The target was a DUF1844 domain-containing protein from an unclassified Candidatus Omnitrophota, possibly a single domain of it: MVEETGLPEPTFAAFLSSLSMQAMMALGELPIPGTNQRREDLEQARYLIDTLGLLQQKTQGNLTPEESQFLENALYELRMRYTQRLQASIPPPPGEPRR

The starting binder was an antibody Fv: VH: QVQLVQSGAEVKKPGSSVKVSCKASGGLFDVLFISWVRQAPGQGLEWMGWIFTVFRFANYAQKFQGRVIITADESSNTAYMELNSLKSEDTAVYYCAKIEFILDPAGGPMFLLAIDIWGQGTMVTVSS VL: DIVLTQTPLSLPVSLGDQASISCRSSQSLVNSYGGNYLHWYLQKPGQSPKLLIYKTSNRASGVPDRFSGSGSGTDFTLKISRVEAEDLGVYFCSQTLSFNSVTFGAGTKLELK

Here is the predicted structure of the unmutated complex.
């Protein structure tokens, strides 16, 4: 008898989606699953974003249009948010006004 | 708990377009995957597609590819479904609904579960 | 696409009866990884669908234990041990085996004789 805990068919889109969500959680943009807590870990966020970038390079020429578009969207969104979070976490130098 | 509130009923002429909104009142990213499902009068449920809201990436059922555009606006916590080139057969109640998902703790592919929370539905009537 | 065939399409009952609804898949919902992602919904008149059973046999929050789901592979069953008036409506099965695809059965109308 097949157990109800079985897994669905893996797809590359499902894998990329998993990594992209983990990067968003590391940015503090999404709560940790099963909680209402958000945690910002910018080192982990950068590592996951760079891993998605590596996957884009290693799969060049071997993605469906949908896979390629998702990865482009995800990297754009994640990199933009990473930069915004990094800027917010750096205190301004003494004597300089904020921008 | 998350609630999905849809725009009001619409009456449209054949050949026109309709855009239905779906606002998530409980928090923007509590509804990461929003599905659109329609139901013609007296008929069953027909899946149209879903959107991964935070990345604005939509996936469509083959039947609707080329006629439907599903979008999301993070700033307003609202998803949209636009159906073009309307025909009388498109007369239906259109639902948005939250899809549950599971992240693999081992870092493998995620997967979708059942649709958990449904909007109230939007009646779209297409008549000449 | 995976086709889900529900039987019967109409199920007249008396209150207190047992009811059994079948959903048959055109292909196995058990892949090489043991997936079994068949779900059941109830749509009461004038309402949105509501999740009853997920992953074949798990009751959703707030669903009475008179509802039970079973099955594997291509054959799945929803049972109601003692039908109440609030159980009347249309029941749909649904599958989410593929990340990119969701399908529904045509529905089974549970109605009074």
């Amino acid at each position: 008898m097949v157990e109800e805990t079985g897994l669905p068919e893996p797809t590359f889109a499902a894998f990329l989606s998993s990594l992209s969500m983990q990067a968003m959680m590391a940015l503090g943009e999404l709560p940790i699953p099963g909680t209402n807590q958000r945690r910002e870990d910018l080192e982990q966020a950068r590592y996951l974003i760079d891993t998605l970038g590596l996957l884009q390079q290693k799969t060049q020429g071997n993605l469906t249009p949908e896979e390629s578009q998702f990865l482009e969207n995800a990297l754009y969104e994640l990199r933009m948010r990473y930069t915004q979070r990094l800027q917010a976490s750096i205190p301004p130098p003494p004597g300089e006004p904020r921008r | 708990q998350v609630q999905l509130v849809q725009s009001g009923a619409e009456v449209k002429k054949p050949g026109s377009s309709v855009k239905v909104s779906c606002k998530a009142s409980g928090g923007l990213f509590d509804v990461l995957f929003i599905s659109w499902v329609r139901q013609a009068p007296g008929q069953g449920l027909e899946w149209m597609g879903w959107i991964f809201t935070v990345f604005r990436f939509a996936n469509y059922a083959q039947k609707f590819q080329g006629r439907v555009i599903i979008t999301a606006d993070e700033s307003s916590n609202t998803a949209y479904m636009e159906l073009n080139s309307l025909k009388s057969e498109d007369t239906a109640v259109y639902y948005c609904a939250k899809i549950e998902f599971i992240l693999d703790p081992a870092g493998g592919p995620m997967f979708l579960l059942a649709i958990d929370i449904w909007g109230q539905g939007t009646m779209v009537t297409v008549s000449s | 696409d995976i086709v889900l065939t529900q039987t019967p399409l109409s199920l007249p009952v008396s209150l207190g009866d047992q009811a059994s609804i079948s959903c048959r898949s055109s292909q196995s919902l058990v892949n090489s990884y043991g997936g079994n992602y068949l779900h059941w919904y109830l749509q009461k008149p004038g309402q949105s669908p509501k999740l009853l059973i997920y992953k074949t046999s798990n009751r959703a929050s707030g669903v009475p234990d008179r509802f039970s789901g079973s099955g594997s592979g291509t054959d799945f069953t929803l049972k109601i041990s003692r039908v109440e008036a609030e159980d009347l409506g249309v029941y749909f099965c649904s599958q989410t085996l593929s990340f990119n695809s969701v399908t529904f059965g045509a529905g089974t109308k549970l109605e009074l004789k």

Residues are numbered sequentially along each chain, with H: marking the heavy chain, L: the light chain and no prefix the target. The site comprised two largely hydrophobic helical stretches, A13 to M25 and F70 to R81, flanked by loops around L7 and L30. Initially CDR-H3 lay along the first stretch, CDR-H2 reached across to the second, CDR-H1 met M21, L30 and R81, and the light chain held the L7 loop. All structures and binding effects described here were inferred by computation, and none was observed experimentally.

The first variant combined H:P109Y in CDR-H3 with L:L97W in CDR-L3, and the modelled interface deteriorated. The tryptophan covered G6 to P8, but the tyrosine kept only P10 of the proline's partners, losing A14 and F15. The pose shifted and H:M110 lost its backbone hydrogen bond to A14. The starting design remained the current lead.

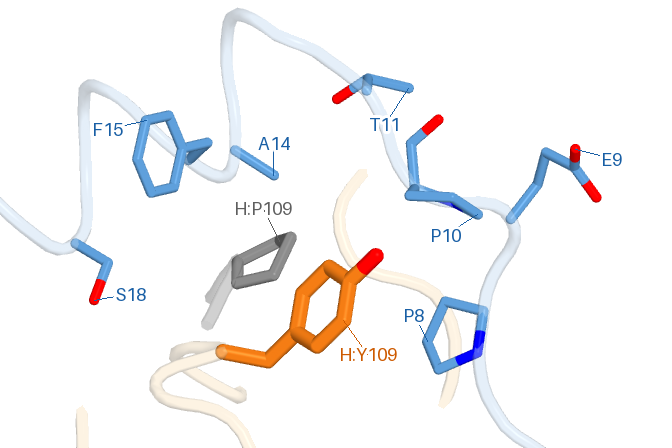
H:P109Y near P10, A14 and F15, with the old side chain gray, the new one orange and target residues blue. Only one of the repeated predictions is pictured each time, with dashes for its possible hydrogen bonds; the discussion ignores those that don't recur across predictions.

With H:I102L, H:G107L and L:N31Y, the modelled interface also deteriorated. Neither CDR-H3 leucine found a steady partner, whereas the glycine had grazed F15, S18 and Q22. The CDR-L1 tyrosine reached L7, but the binder moved and the salt bridge between framework H:E74 and R81 broke.

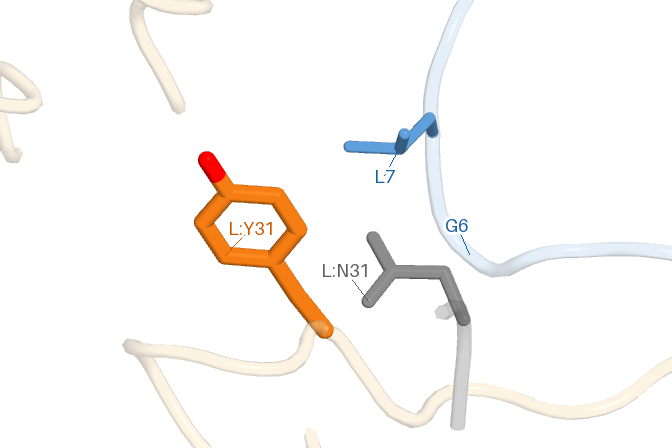
L:N31Y near G6 and L7, with the old binder laid onto the new pose.

Pairing L:N31Y with H:V31P in CDR-H1 made the modelled interface deteriorate too. Both residues gained hydrophobic partners, L7 and L30 respectively. In the shifted pose, however, H:F29 left L30 and H:L32 left M21, so new contacts came at the expense of old ones.

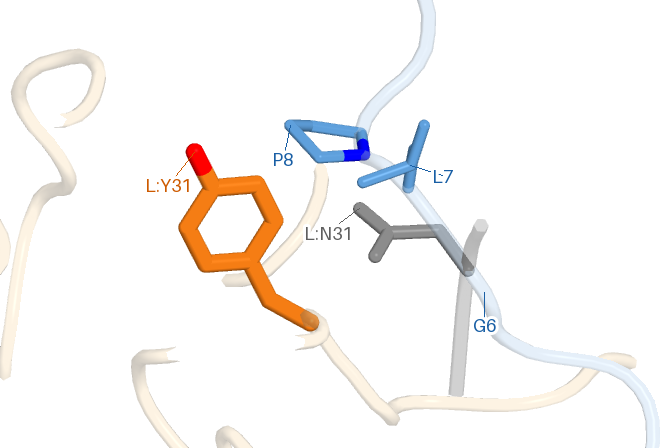
L:N31Y near G6, L7 and P8, with the old binder superimposed.

H:F101Y in CDR-H3, together with L:L97W, improved the modelled interface and became the current lead. The tyrosine stayed against M21, while the broad indole covered L7 and P8, where leucine had only brushed P8. As the pose adjusted, L:S32 gained a backbone hydrogen bond to G6. A better grip on this loop plausibly helped, although neither swap was tested alone.

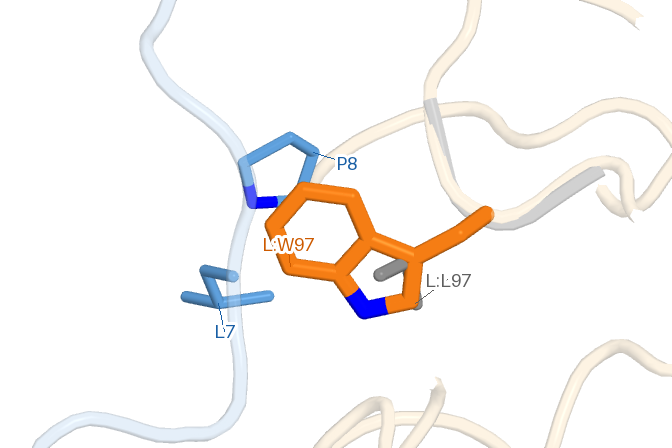
L:L97W beside L7 and P8, with the old binder superimposed.

The modelled interface deteriorated under H:Y101V and L:Y33R. Valine still reached M21, but the CDR-L1 arginine scarcely met L7, which the tyrosine had covered, and H:G108 lost its backbone hydrogen bond to S18. A flexible, charged side chain was probably a poor partner for the target's leucine.

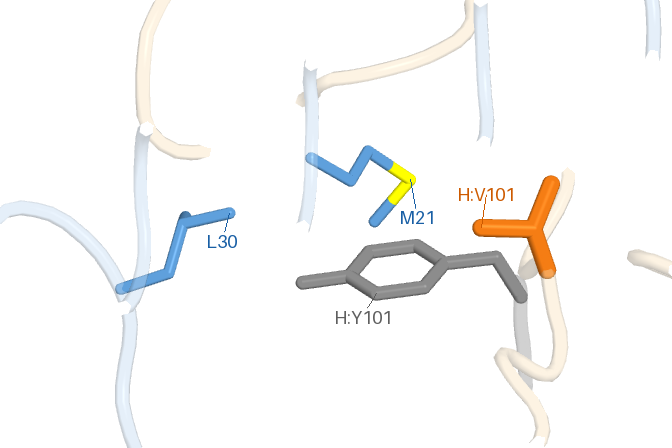
H:Y101V with M21 and L30.

Two CDR-H2 swaps, H:F52L and H:F57H, improved the modelled interface and were carried forward. Leucine only skimmed S17, M21 and F70, against which phenylalanine had rested, and histidine kept F70 while releasing A13 and E66. H:R56 gained N73 and H:L103 gained Q22, but the H:E74 salt bridge disappeared. These contacts did not readily explain the improvement.

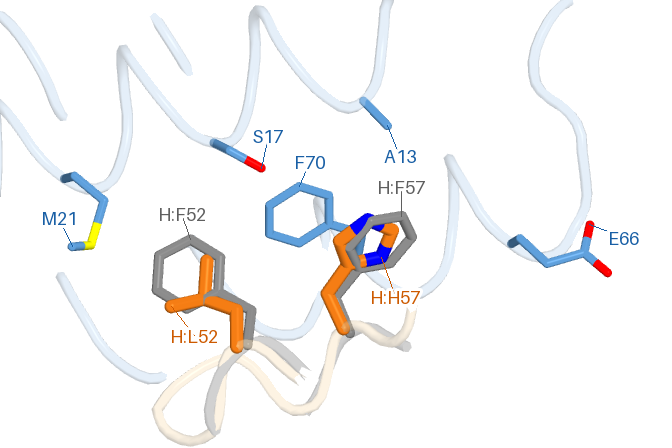
H:F57H and H:F52L among A13, S17, M21, E66 and F70.

L:N31Y with the reversion L:W97L caused the modelled interface to deteriorate sharply. The tyrosine took up L7 and P8, while leucine lost the tryptophan's hold on them and L:Y33 came off L7. A ring at L:31 apparently could not replace one at L:97.

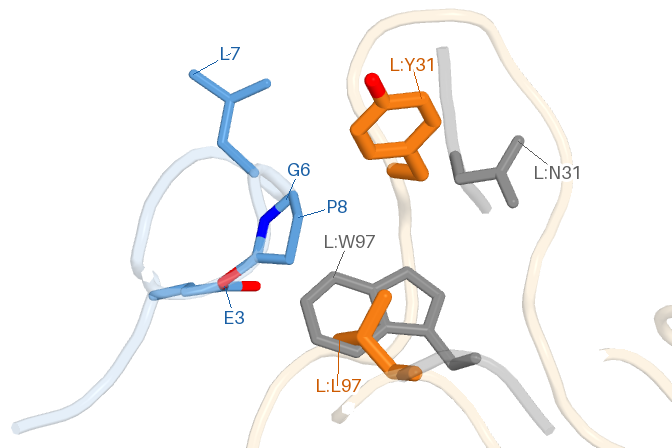
L:W97L and L:N31Y around G6, L7 and P8.

A large deterioration of the modelled interface followed H:D30E, H:G107L and H:P109Y. The CDR-H1 glutamate formed a salt bridge with R38, and the tyrosine met L7 and P8 and made a backbone hydrogen bond to S18, but the leucine again found no partner. The pose shifted, costing H:F55 its backbone hydrogen bond to N73 and H:L32 its contact with L30. Added bulk in this glycine- and proline-rich turn may have unseated the binder.

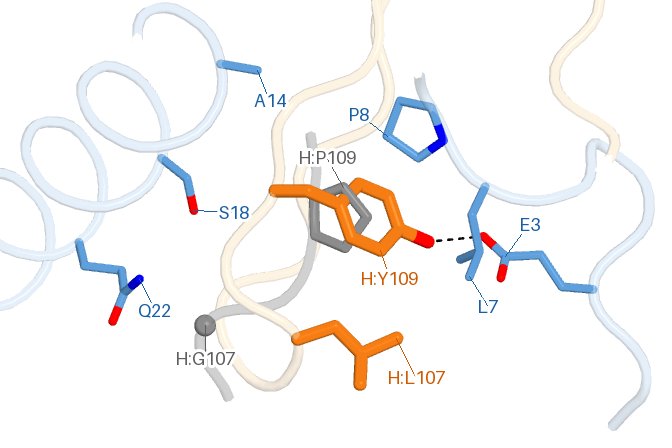
H:P109Y and H:G107L near L7, P8, S18 and Q22.

H:F29S and H:V31P left the modelled interface essentially unchanged, and the current lead stood. Serine made a backbone hydrogen bond to R81, and proline settled against M21, M24 and L30. Salt bridges to R38 and R81 also appeared, but H:L32 lost L30, and the additions brought no net benefit.

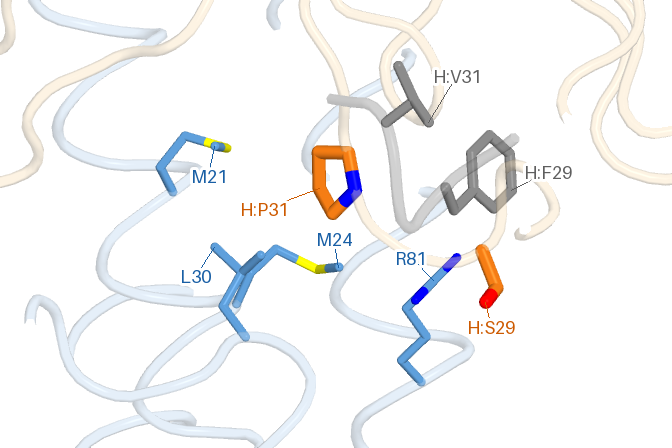
H:V31P and H:F29S near M21, M24, L30 and R81, with the old binder superimposed.

The modelled interface held steady with H:Y101F and H:M110I, which were not adopted. Phenylalanine kept M21, and isoleucine matched methionine's contacts with S17, S18 and M21. Both conservative changes seemed tolerable, suggesting that neither hydroxyl nor sulfur was essential.

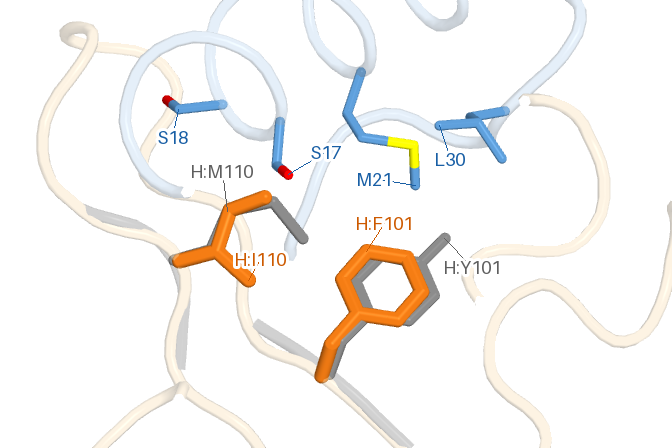
H:M110I and H:Y101F with S17, S18, M21 and L30.

With H:F55N in CDR-H2 and L:N100H in CDR-L3, the modelled interface deteriorated severely. The complex could no longer be placed reliably, so the new contacts were unknown. H:F55 had nestled among S20, M24, F70, A74, E77 and L78, whereas L:N100 had merely brushed T11. Replacing that ring with a small polar amide was the likelier cause.

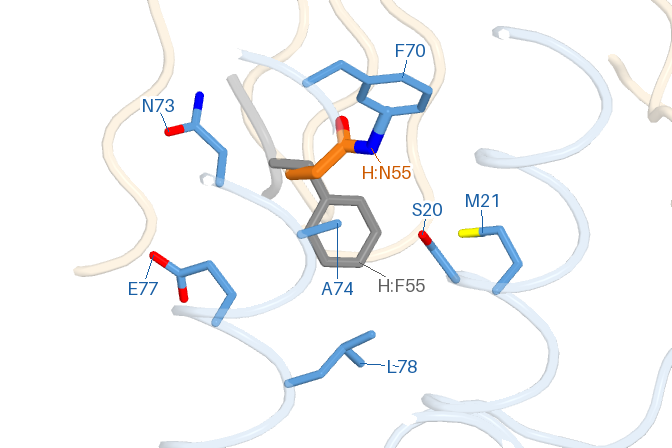
H:F55N with S20, F70, A74, E77 and L78.

The next variant carried H:L32K and H:Y101L, and its modelled interface deteriorated greatly. Leucine at H:101 preserved contact with M21. The lysine, however, gave up M21 and L30 and lay close to R81, probably exchanging hydrophobic packing for repulsion between positive charges.

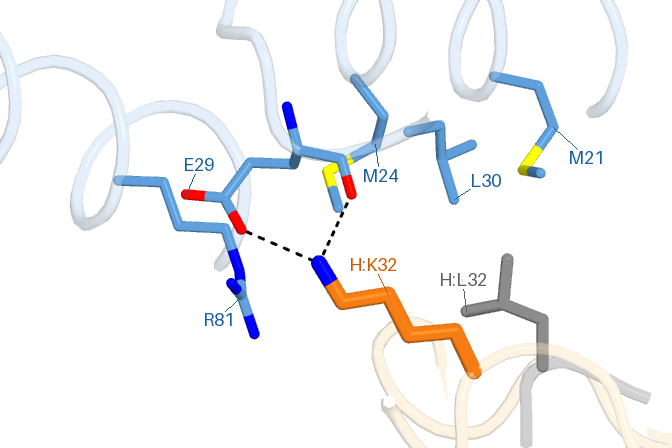
H:L32K near M21, L30 and R81.

Combining H:M110I with L:W97Y made no appreciable difference to the modelled interface, and the current lead was retained. Isoleucine kept S17 and S18 but not M21. Tyrosine stayed against P8 and hydrogen-bonded to the L7 backbone, perhaps compensating for the tryptophan's lost packing with L7.

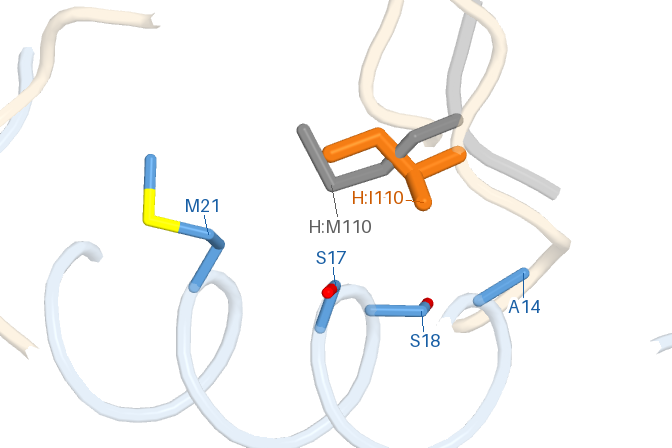
H:M110I with A14, S17, S18 and M21.

H:Y101F and H:G107L together made the modelled interface deteriorate steeply. Phenylalanine held M21, but leucine lost the glycine's light contact with S18 and Q22, and H:P105 left P33. Because H:Y101F had been tolerated earlier, suspicion fell on H:G107L. The turn may need glycine's small size or backbone freedom.

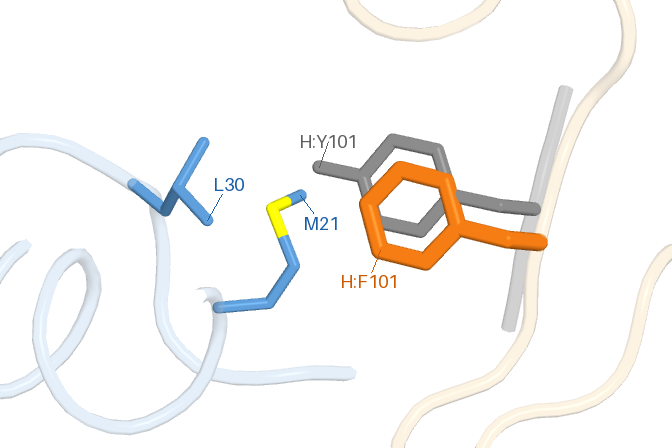
H:Y101F beside M21 and L30.

The modelled interface improved with H:F29S, H:L32Y and H:M110I, and all three entered the current lead. Tyrosine preserved leucine's contacts with M21 and L30 and added a hydrogen bond to the E29 backbone. Serine had no steady partner, isoleucine kept methionine's, and H:E74 regained R81. The other two swaps had appeared in neutral variants, making the tyrosine a plausible contributor, though it was not isolated.

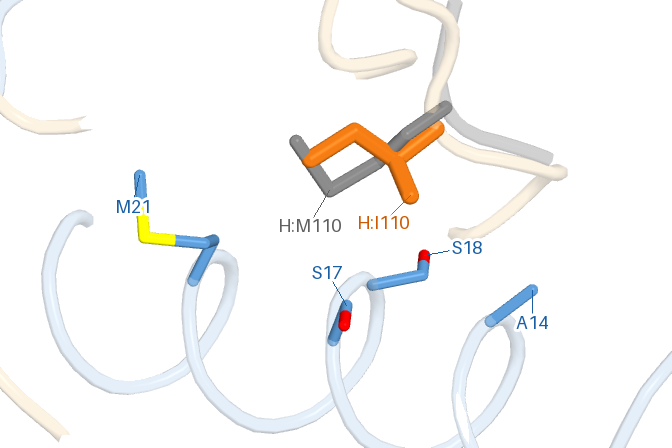
H:M110I against A14, S17, S18 and M21.

H:P105L, L:W97Y and L:N100E brought a deterioration in the modelled interface. Leucine retained M25 and P33, tyrosine bonded to the L7 backbone, and glutamate gained a hydrogen bond to T11. Yet H:Y32 lost M21, L30 and its bond to E29, which may have outweighed the new polar contacts.

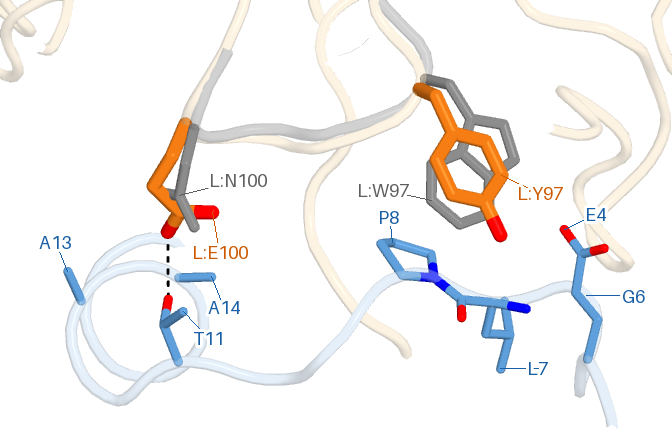
L:W97Y and L:N100E near L7, P8 and T11.

With H:F55V, H:H57Y and H:D104N, the modelled interface deteriorated. Valine kept F70, A74 and the backbone bond to N73 but lost S20, M24, E77 and L78, suggesting that it was too small for the pocket. Tyrosine added A13, while the CDR-H3 asparagine lost the aspartate's backbone hydrogen bond to Q22.

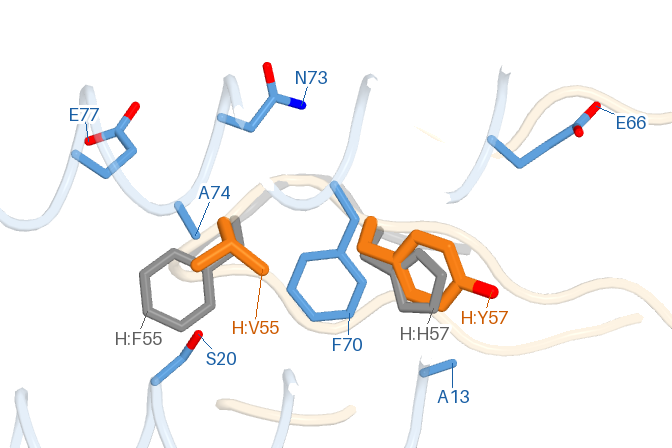
H:F55V and H:H57Y near A13, S20, F70, A74 and E77.

The combination of H:R56Y, H:L103Q and L:S32N led the modelled interface to deteriorate markedly. Tyrosine touched E77 but could not replace arginine's salt bridge. Glutamine traded packing with M21, Q22 and M25 for hydrogen bonds to S18, probably a poor exchange on a methionine-rich surface. Asparagine preserved the backbone bond to G6, while H:Y32 lost its bond to E29.

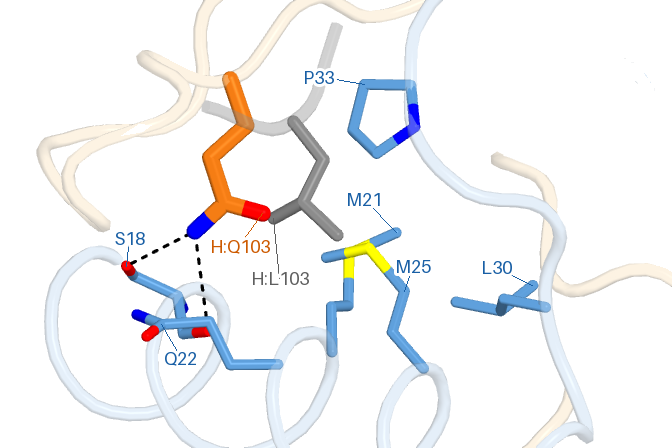
H:L103Q with S18, M21, Q22 and M25.

The best design overall therefore carried H:F29S, H:L32Y, H:F52L, H:F57H, H:F101Y, H:M110I and L:L97W. Its modelled interface was confidently predicted and greatly improved over the start.

Its sequence was: VH: QVQLVQSGAEVKKPGSSVKVSCKASGGLSDVYFISWVRQAPGQGLEWMGWILTVFRHANYAQKFQGRVIITADESSNTAYMELNSLKSEDTAVYYCAKIEYILDPAGGPIFLLAIDIWGQGTMVTVSS VL: DIVLTQTPLSLPVSLGDQASISCRSSQSLVNSYGGNYLHWYLQKPGQSPKLLIYKTSNRASGVPDRFSGSGSGTDFTLKISRVEAEDLGVYFCSQTWSFNSVTFGAGTKLELK

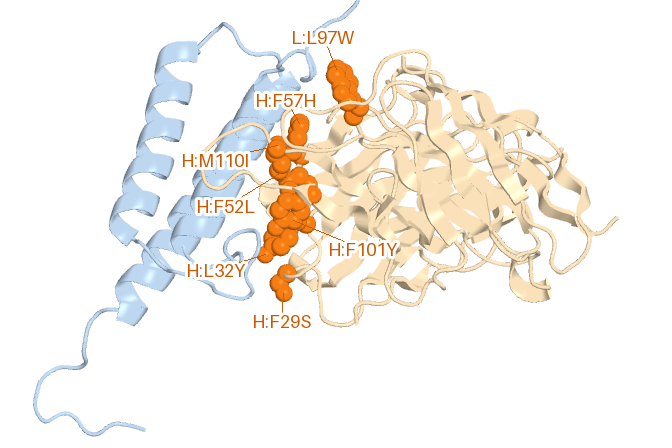
The whole final complex, with the target pale blue, the binder pale orange and side chains that differ from the start as orange spheres.

Taken together, the predictions favored a large aromatic ring at H:55, filling the pocket between the helical stretches, with arginine at H:56 opposite E77. Around M21 and M25 they favored hydrophobic cover: leucine at H:103, isoleucine or methionine at H:110, and an aromatic residue at H:101. Tyrosine at H:32 suited the edge of this patch, spanning M21 and L30 while bonding to the E29 backbone. The L7 and P8 loop was best served by aromatic residues at L:33 and L:97, while leucine at H:52 with histidine at H:57 was preferred to two phenylalanines beside F70.

The predictions disfavored bulk in place of H:G107 or H:P109, tyrosine at L:31, positive charge at H:32 or L:33, and small or polar replacements for the hydrophobic anchors. Since the swaps always came in groups, these assignments remained inferences, but added contacts repeatedly failed to help when established ones were displaced.